The target is bacterial 50S ribosomal protein L7/L12.

Target sequence: MGEKSTPATATEDKKFDVILDNYGSNKINVIKEIRSILGLGLKEAKSFVESTPKMIKSSISSIEAEEIKSKFNSLGAGVSIK

Starting antibody Fv, with heavy (HC) and light (LC) chains each numbered sequentially: VH: EVKLEESGGGLVQPGGSMKLSCVASGFNFNNGDMNWVRQSPEKGLEWVAEIMYTIFKPVTYYAESVKGRFTISSDKSKRSVYLQMNNLRAEDTGIYFCSLFYGNLFYWGQGTLVTVSS VL: QAVVTQESALTTSPGETVTLTCRSSTGAITGDVSPNWVQEKPDHLFTGLIGGTSNRVPGVPARFSGSLIGDKAALTITGAQTDDEAIYFCALSGLEGFVFGGGTKLTVL

Predicted complex (target, then binder):
Amino acid sequence: MGEKSTPATATEDKKFDVILDNYGSNKINVIKEIRSILGLGLKEAKSFVESTPKMIKSSISSIEAEEIKSKFNSLGAGVSIK
Amino acid sequence: EVKLEESGGGLVQPGGSMKLSCVASGFNFNNGDMNWVRQSPEKGLEWVAEIMYTIFKPVTYYAESVKGRFTISSDKSKRSVYLQMNNLRAEDTGIYFCSLFYGNLFYWGQGTLVTVSS
Amino acid sequence: QAVVTQESALTTSPGETVTLTCRSSTGAITGDVSPNWVQEKPDHLFTGLIGGTSNRVPGVPARFSGSLIGDKAALTITGAQTDDEAIYFCALSGLEGFVFGGGTKLTVL
């Protein structure tokens, strides 16, 4: 019985955490983005953004993590992927 | 350099419809925060509608005065933003500008005139 | 909803320094609402000048500067030129769109 293993197994899918380090110079649009990503109300999203550093998402793909980082960077915010 | 060009304005009767277009270039369209802003003698500059790209999908917002009548939309492949205006009223008369908010800066088109009159 | 208030008109002379101000009815203006300044010249020609309180739009002359002064946002023109005669609008970011002031008509004589 032939052993067939594919190089692209689930064990090579690293998962990442994405942290909002600071809201930078466009706080309002950062709040809007956080409301969208996390499904939060206005008050909760504002509190989230004011409490940086704060985890936005955990255990996600590299592709999704980079998309989040790129969007927040375009708003002038700092984001780390770990 | 950012370039914004509006088109589609003109004369329309009360109750009528009109669609404005804006072709936009010189920035990453996926990160755009595009707006329609109008100017009238009675109200000065008035923000009308916003389409902001988020990670999930574009989100839209509307001034209270136009909710239910106006729809902002976009077509990335054409680098275009649209404003569908329905049930137009005399108070919608004004010069409509396509505006980009990007990197905390405003960029403006030349405007297109909308006149709602019998 | 915030009301943004600006001087209705100011007069200056070529070479002088003039400061335009912007006030919000909801309280002190901070960098959080990204104060922007926009110039309108005849035939409805709008040009962004300053955003994020103090950042010039590329191509805007250095004589235009932005700041926060007390509770207000401010646009300062250092060495005004006759070509600076225009209407200047303050814009503040909101969670749904933007709020514009009524504009300040600057006359340069």
């Amino acid at each position: 019985m032939g052993e067939k293993s594919t190089p692209a197994t689930a064990t090579e899918d690293k998962k990442f955490d994405v942290i909002l380090d600071n809201y930078g110079s466009n706080k309002i649009n950062v709040i809007k983005e956080i409301r969208s990503i996390l499904g939060l109300g206005l008050k909760e999203a504002k509190s989230f953004v004011e409490s940086t550093p704060k985890m936005i998402k955990s255990s996600i793909s590299s592709i999704e993590a980079e998309e989040i980082k790129s969007k927040f960077n375009s708003l002038g915010a700092g984001v780390s992927i770990k | 350099e950012v370039k914004l060009e509006e088109s589609g304005g003109g004369l329309v009767q009360p109750g009528g419809s009109m669609k404005l277009s804006c072709v936009a270039s010189g920035f990453n369209f996926n990160n755009g925060d595009m707006n329609w802003v109008r100017q009238s003698p009675e109200k000065g500059l008035e923000w009308v509608a916003e389409i902001m790209y988020t990670i999930f999908k574009p989100v839209t917002y509307y001034a209270e005065s136009v909710k239910g009548r106006f729809t902002i939309s976009s077509d990335k492949s054409k680098r275009s933003v649209y404003l569908q205006m329905n049930n137009l009223r005399a108070e919608d008369t004004g010069i409509y500008f396509c505006s980009l908010f990007y990197g905390n800066l405003f960029y403006w088109g030349q405007g297109t005139l909308v006149t709602v009159s019998s | 909803q915030a009301v943004v208030t600006q001087e209705s008109a100011l007069t200056t002379s070529p070479g002088e320094t003039v400061t335009l101000t912007c006030r919000s009815s909801t309280g002190a203006i901070t960098g959080d609402v990204s104060p922007n300044w926009v110039q309108e010249k005849p035939d409805h020609l709008f040009t962004g000048l300053i955003g994020g309180t103090s950042n010039r739009v590329p191509g805007v002359p250095a004589r235009f500067s932005g700041s926060l002064i007390g509770d207000k946002a401010a646009l300062t023109i250092t060495g005004a030129q006759t070509d600076d005669e225009a209407i200047y609008f303050c814009a503040l970011s909101g969670l749904e769109g933007f709020v514009f002031g009524g504009g300040t008509k600057l006359t340069v004589l």

All structures and outcomes here are computed, so every statement about binding is a prediction from a modeled interface.

## Variant 1

HC D33G/LC G94Y replaces an aspartate hydrogen-bonded to target Asn29 and a glycine grazing target Ile28 and Lys32. The variant ranks lower, so the starting design remains the template. HC Gly33 has no steady contact, and LC Tyr94 only brushes Ile28. The lost hydrogen bond may matter.

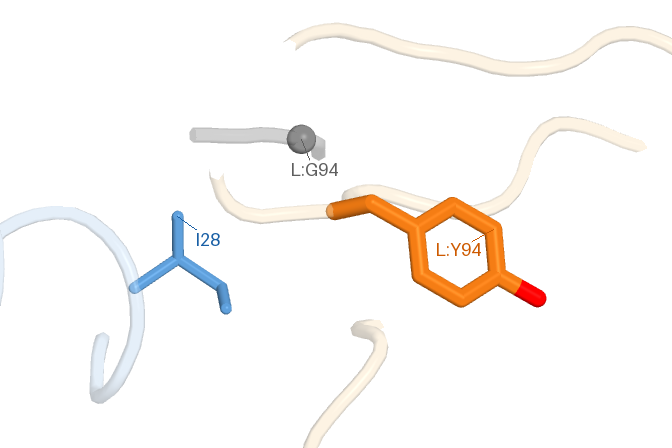
LC G94Y beside target Ile28, with the old side chain gray, the new one orange and target residues blue. Dashes in these pictures mark polar contacts in a single prediction; the text follows the consensus of the predictions, so the two can differ.

## Variant 2

HC Phe101 packs on target Asn26, and LC Asp32 forms a salt bridge with target Lys27. HC F101M/LC D32Y is expected to hurt badly. No reliable pose emerges, so losing the charge pair is only a possible explanation.

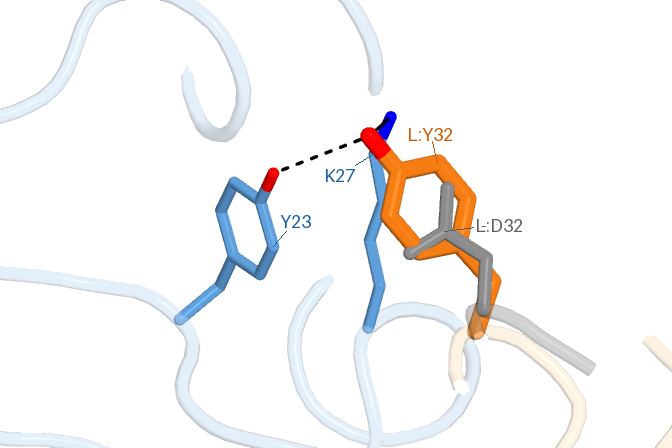
LC D32Y with target Tyr23 and Lys27.

## Variant 3

In HC T54S/F56N/LC L95W, the threonine contacts target Glu33 and Ser36, the phenylalanine target Ile37, and the leucine target Ile28, Ile31, Lys32 and Leu42. Predicted to bind more tightly, this becomes the template. HC Ser54 hydrogen-bonds to Glu33 and Ser36, and HC Asn56 to the Ser36 backbone. LC Trp95 keeps the leucine's contacts and adds packing on Lys32. Its broad ring plausibly suits this greasy patch, though the edits share the credit.

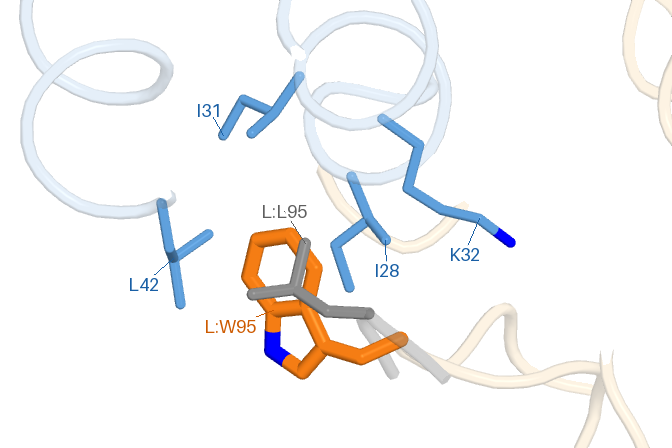
LC L95W with target Ile28, Ile31, Lys32 and Leu42.

## Variant 4

HC I55V/N56Y changes neighbors in CDR-H2: the isoleucine packs on target Ile37, Glu67 and Ile68, while the asparagine bonds to the backbone of target Ser36. The pair ranks higher and is carried forward. HC Val55 retains that packing, adds target Lys71 and makes a backbone hydrogen bond to target Glu33. HC Tyr56 lies against target Ile37, Lys57 and Glu64, hydrogen-bonding to the last. A ring with a polar tip seems well matched to this mixed surface.

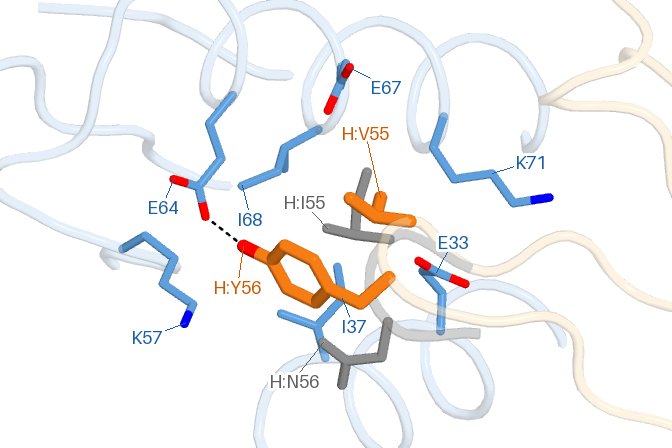
HC I55V/N56Y with target Glu33, Ile37, Lys57, Glu64, Glu67, Ile68 and Lys71.

## Variant 5

HC Asn28 grazes target Ser70, and HC Gly103 bonds backbone to backbone with target Ser74. HC N28T/G103Q is expected to be a stronger binder and becomes the template. HC Thr28 has no steady contact, while HC Gln103 keeps the bond and also packs on Ser74. That packing may outweigh the loss of HC Asn31's contacts with target Lys71 and Ser74.

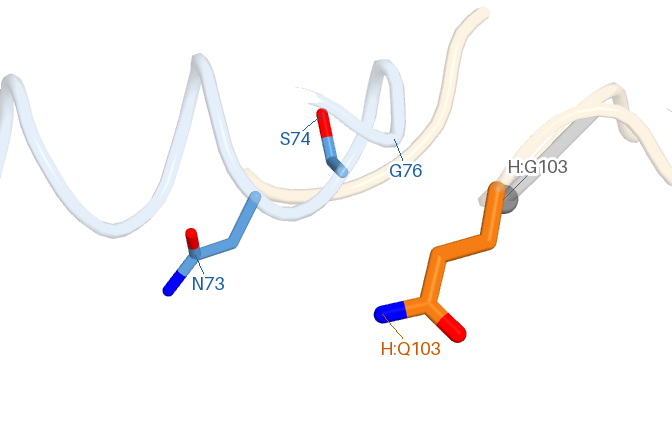
HC G103Q with target Asn73, Ser74 and Gly76.

## Variant 6

HC N30G/D33N alters an asparagine with no steady contact and an aspartate now salt-bridged to target Lys71. Binding is predicted to weaken, and the template stays. HC Gly30 remains free, and neutral HC Asn33 offers Lys71 only a hydrogen bond, suggesting that the charge is useful.

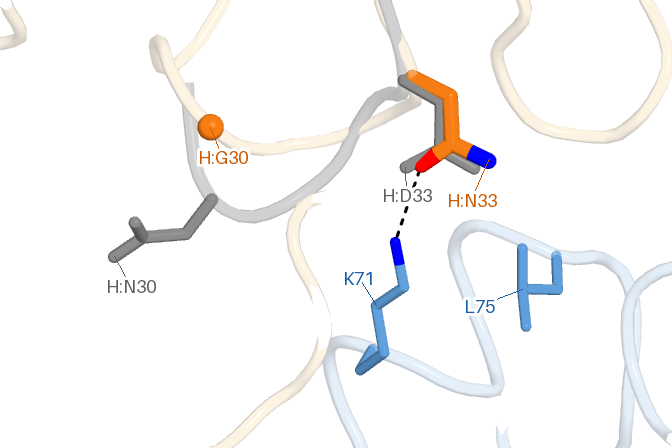
HC N30G/D33N with target Lys71 and Leu75.

## Variant 7

HC Tyr53 makes a backbone hydrogen bond to target Lys71, and LC Gly94 skims target Ile28, Asn29 and Lys32. HC Y53I/LC G94R ranks far lower. HC Ile53 loses the bond, the HC Asp33 salt bridge disappears, and LC Arg94 gains no firm contact. A branched residue may distort CDR-H2, or arginine may be unwelcome near Lys32.

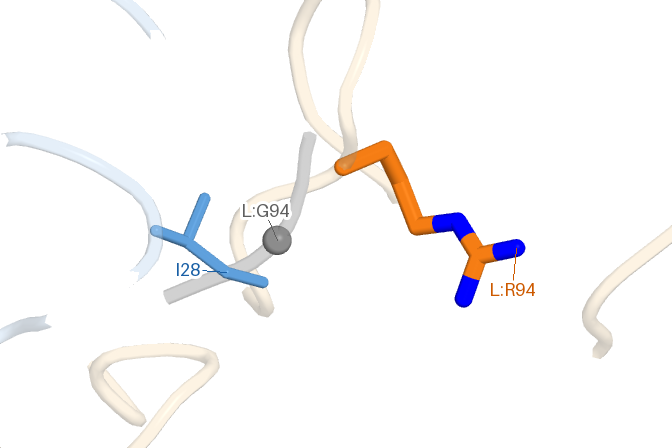
LC G94R with target Ile28.

## Variant 8

HC M52S/LC G31T/G97Y replaces a methionine packed on target Lys32, a glycine near target Ser25 and Asn26, and another near Lys32. A much weaker binder is expected. HC Ser52 scarcely reaches Lys32, neither new LC residue makes steady contact, and the pose shifts, with HC Asp33 trading target Lys71 for Lys32. The methionine may help hold the original orientation.

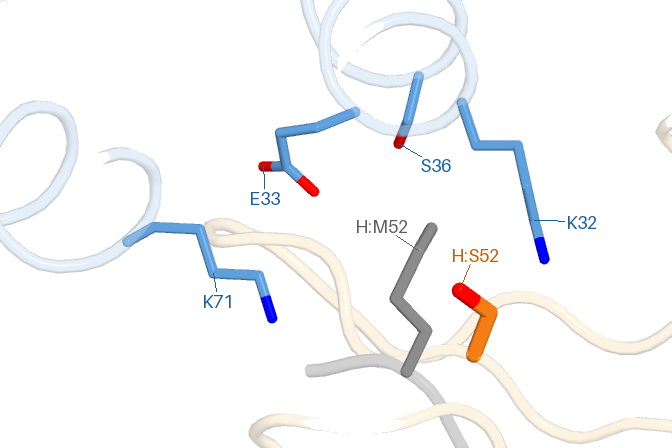
HC M52S with target Lys32, Glu33, Ser36 and Lys71.

## Variant 9

HC F101Y/N104R/LC G31K centers on the target's Ser25–Asn26 loop. The phenylalanine and glycine only brush it, whereas the asparagine hydrogen-bonds to both residues and to the backbone of target Leu75. These edits are expected to hurt. HC Tyr101 bonds to Asn26 and LC Lys31 to the backbone of target Gly24, but HC Arg104 keeps only the Ser25 bond, alongside some packing. The compact amide may fit better.

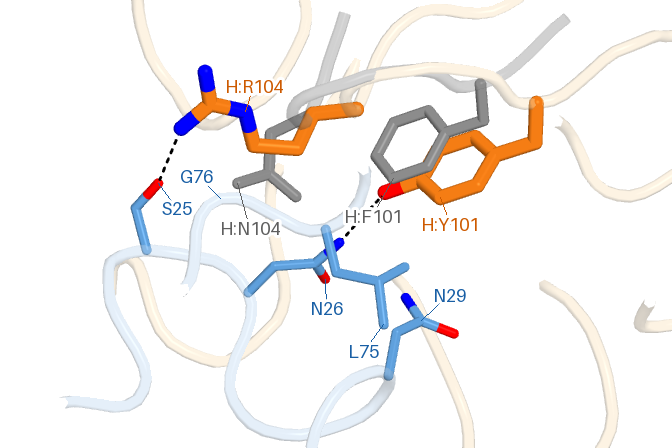
HC F101Y/N104R with target Ser25, Asn26, Asn29, Leu75 and Gly76.

## Variant 10

In HC G32A/S54G/Y56F, the glycine has no steady partner, the serine bonds to target Glu33 and Ser36, and the tyrosine contacts target Ile37, Lys57 and Glu64. The variant is predicted to bind far more weakly. HC Ala32 adds no contact, HC Gly54 loses the hydrogen bonds, and HC Phe56 retains only Ile37. Removing the hydroxyls is the likely cost.

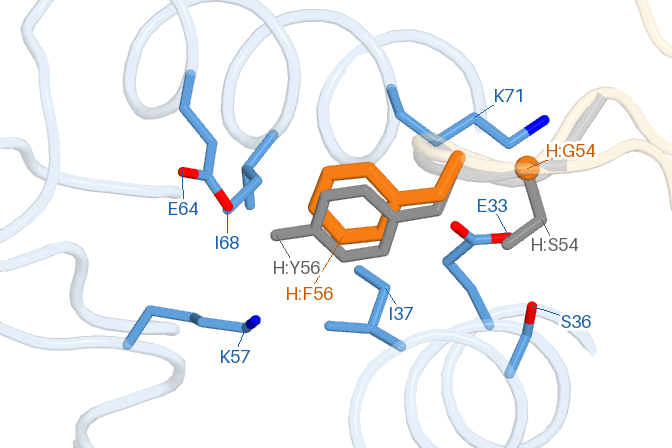
HC S54G/Y56F with target Glu33, Ser36, Ile37, Lys57, Glu64, Ile68 and Lys71.

## Variant 11

LC G94S/W95D changes the glycine skimming target Ile28, Asn29 and Lys32, and the tryptophan covering the Ile28 patch. It ranks much lower. Both new residues merely graze Ile28 and Lys32. A short, charged aspartate probably cannot replace a large ring against hydrophobic side chains.

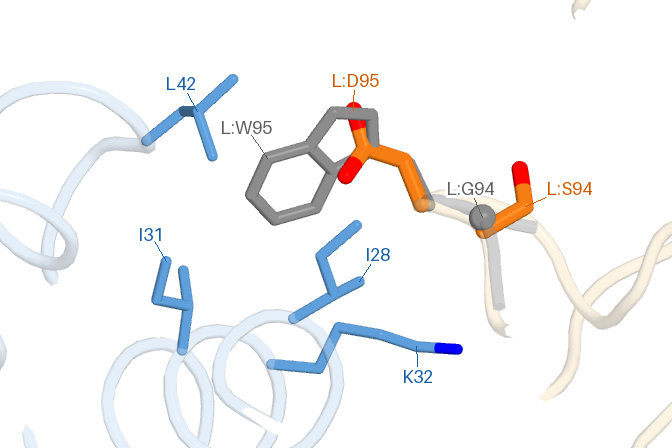
LC G94S/W95D with target Ile28, Ile31, Lys32 and Leu42.

## Variant 12

HC Tyr56 spans target Ile37, Lys57 and Glu64, LC Ser93 bonds to target Asn26, and LC Gly94 makes only glancing contact. HC Y56L/LC S93Y/G94I is expected to hurt greatly. LC Tyr93 engages target Ile28 and Lys32, but LC Ile94 has no steady partner and HC Leu56 hardly reaches Ile37. The pose shifts and contacts with target Ser74 are lost, perhaps through CDR-L3 crowding or the missing HC ring.

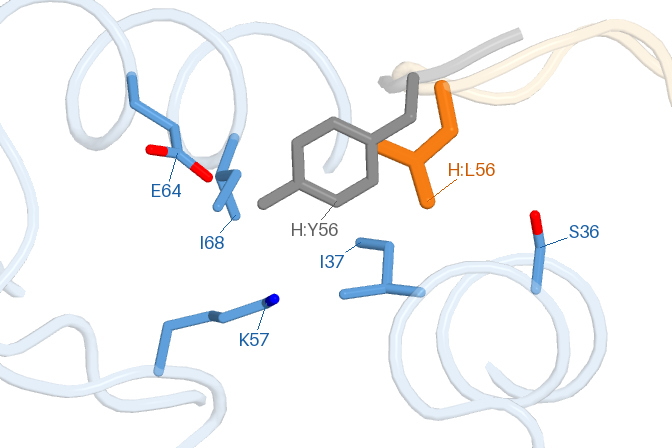
HC Y56L with target Ser36, Ile37, Lys57, Glu64 and Ile68.

## Variant 13

HC V55K/V59I replaces the valine nestled among target Ile37, Glu67, Ile68 and Lys71, and another that grazes target Ser36. Far weaker binding is predicted. HC Ile59 changes little. HC Lys55 gains a salt bridge to Glu67 but abandons the isoleucines, and HC Ser54 loses its hydrogen bonds. The charge pair apparently cannot repay the lost fit.

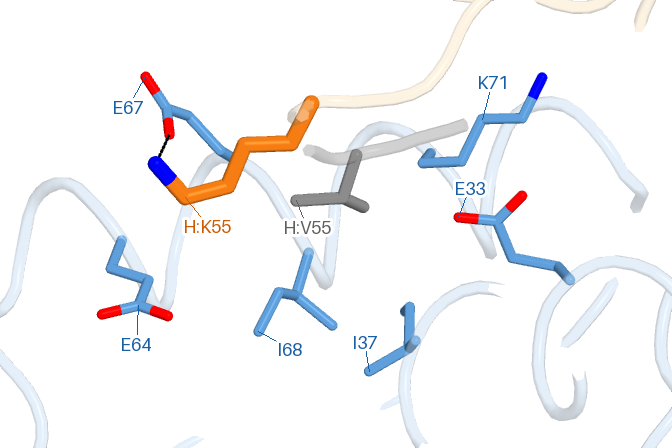
HC V55K with target Glu33, Ile37, Glu64, Glu67, Ile68 and Lys71.

## Variant 14

HC D33S/S54R/LC G52E edits the salt-bridge partner of target Lys71, the serine bonded to target Glu33 and Ser36, and a glycine near target Ser25. The result ranks far lower. With no dependable pose, the cause is uncertain, though arginine may be too bulky for the serine's site.

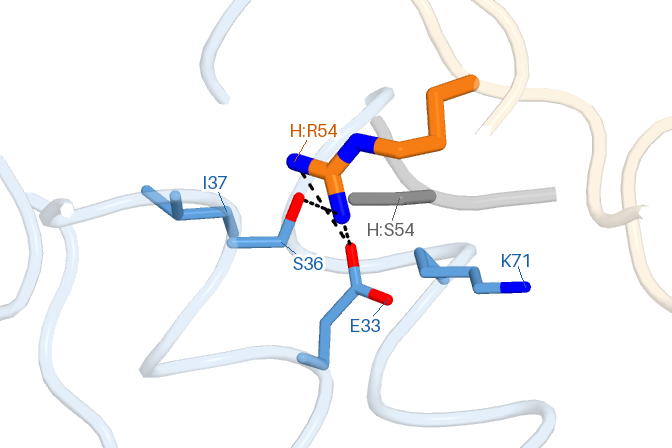
HC S54R with target Glu33, Ser36, Ile37 and Lys71.

## Variant 15

HC N30G/Y53F changes an asparagine without steady contacts and the tyrosine whose backbone bonds to target Lys71. The pair is expected to help and becomes the template. HC Phe53 keeps that bond, HC Gly30 stays free, and HC Gln103 gains a bond to the backbone of target Asn73. That bond also appears in variant 6, so contacts alone do not explain the gain, but HC D33N now looks the likelier liability there.

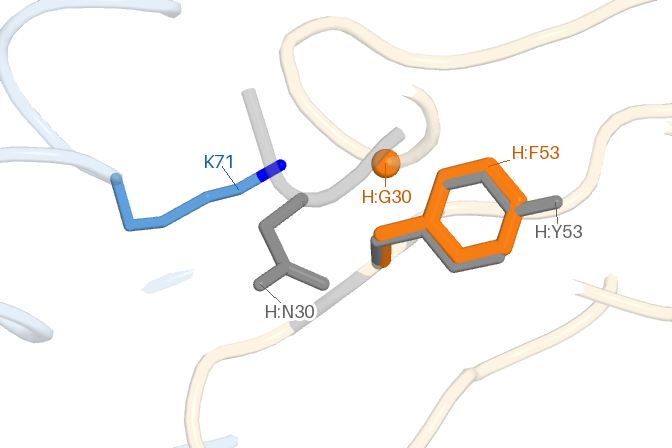
HC N30G/Y53F with target Lys71.

## Variant 16

HC F53Y/Y102L restores the tyrosine at the backbone contact with target Lys71 and replaces a ring packed on target Ser74. A weaker binder is expected. Both contacts survive, but HC Gln103 loses its bond to target Asn73 and HC Asn104 its packing on target Asn26. The ring at HC 102 may brace CDR-H3, although either edit could be responsible.

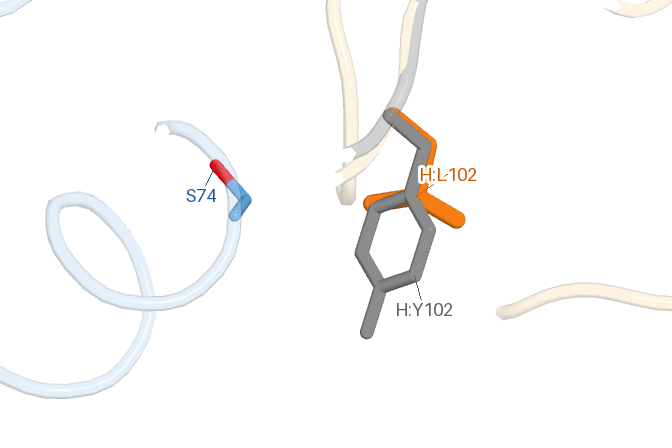
HC Y102L with target Ser74.

## Variant 17

HC Y56S/LC W95D removes the rings lying on target Ile37, Lys57 and Glu64 and on the Ile28 patch. It is predicted to bind much more weakly. HC Ser56 finds a hydrogen bond to target Ser36, while LC Asp95 again makes only glancing contact. Small polar residues seem unable to cover these surfaces.

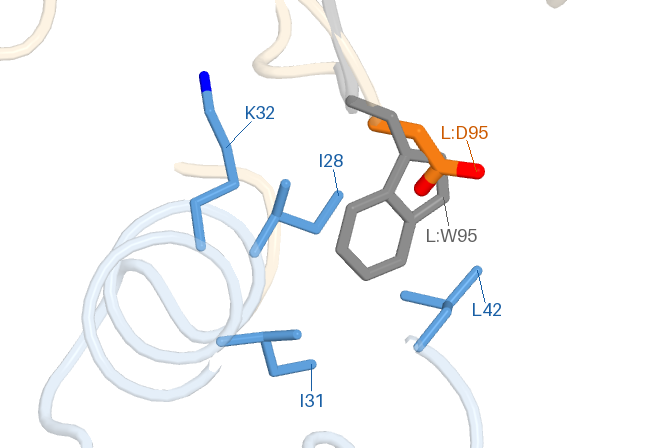
LC W95D with target Ile28, Ile31, Lys32 and Leu42.

## Variant 18

HC Y56F/Q103Y/LC S93K changes residues hydrogen-bonded to target Glu64, to target Asn73 and Ser74, and to target Asn26, respectively. This variant ranks far lower. HC Phe56 and Tyr103 still pack but lose those bonds, and LC Lys93 rests on target Ile28, close to the like charge of target Lys32. Lost bonds and repulsion may both contribute.

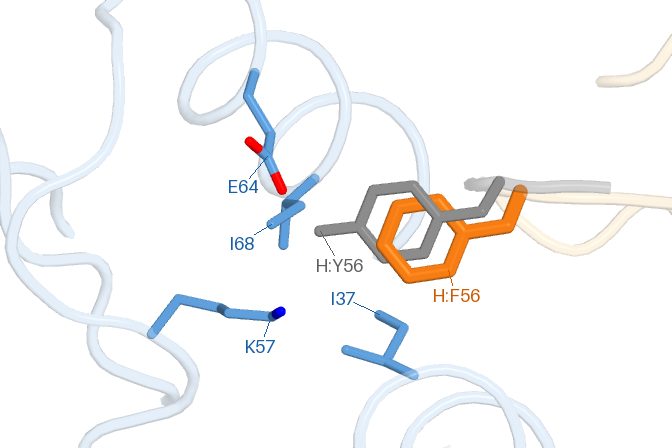
HC Y56F with target Ile37, Lys57, Glu64 and Ile68.

## What the predictions favor

Variant 15 is the best design, ranking far higher than the start with a confidently modeled interface. It carries HC N28T/N30G/Y53F/T54S/I55V/F56Y/G103Q and LC L95W.

Final sequence: VH: EVKLEESGGGLVQPGGSMKLSCVASGFTFGNGDMNWVRQSPEKGLEWVAEIMFSVYKPVTYYAESVKGRFTISSDKSKRSVYLQMNNLRAEDTGIYFCSLFYQNLFYWGQGTLVTVSS VL: QAVVTQESALTTSPGETVTLTCRSSTGAITGDVSPNWVQEKPDHLFTGLIGGTSNRVPGVPARFSGSLIGDKAALTITGAQTDDEAIYFCALSGWEGFVFGGGTKLTVL

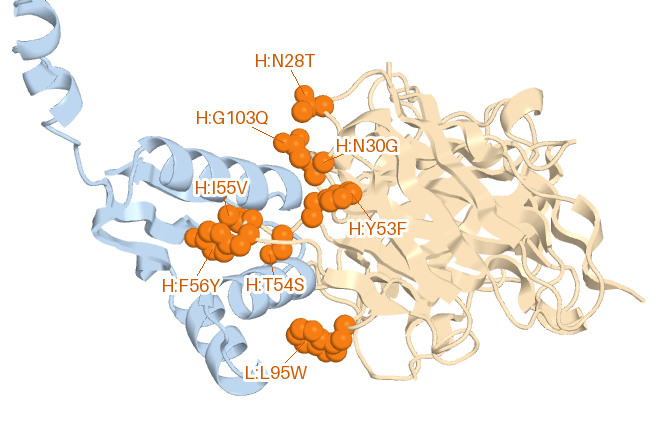
The final complex, with the target pale blue, the binder pale orange and side chains that differ from the start as orange spheres.

The predictions favor covering two hydrophobic patches on the target's helices. Target Ile28, Ile31 and Leu42 suit a large ring at LC 95. Target Ile37 and Ile68 suit a small hydrophobic residue at HC 55, with tyrosine at HC 56 reaching on to hydrogen-bond with target Glu64.

Around these patches, the favored design pairs acids with target lysines: HC Asp33 with Lys71, HC Glu50 with Lys32, and LC Asp32 with Lys27. HC Met52 and Tyr61 also pack on Lys32, and aromatics occupy HC 53 and 102. Neutral polar residues supply hydrogen bonds, from HC Ser54 to target Glu33 and Ser36, from HC Gln103 to target Asn73 and Ser74, and from HC Asn104 and LC Ser93 to the target's Ser25–Asn26 loop.

The predictions discourage charge at HC 55 or LC 95, removing the hydroxyls at HC 54 and 56, neutralizing those acids, and replacing LC Gly94. Since every variant combines edits, these preferences remain inferences, firmest where they recur.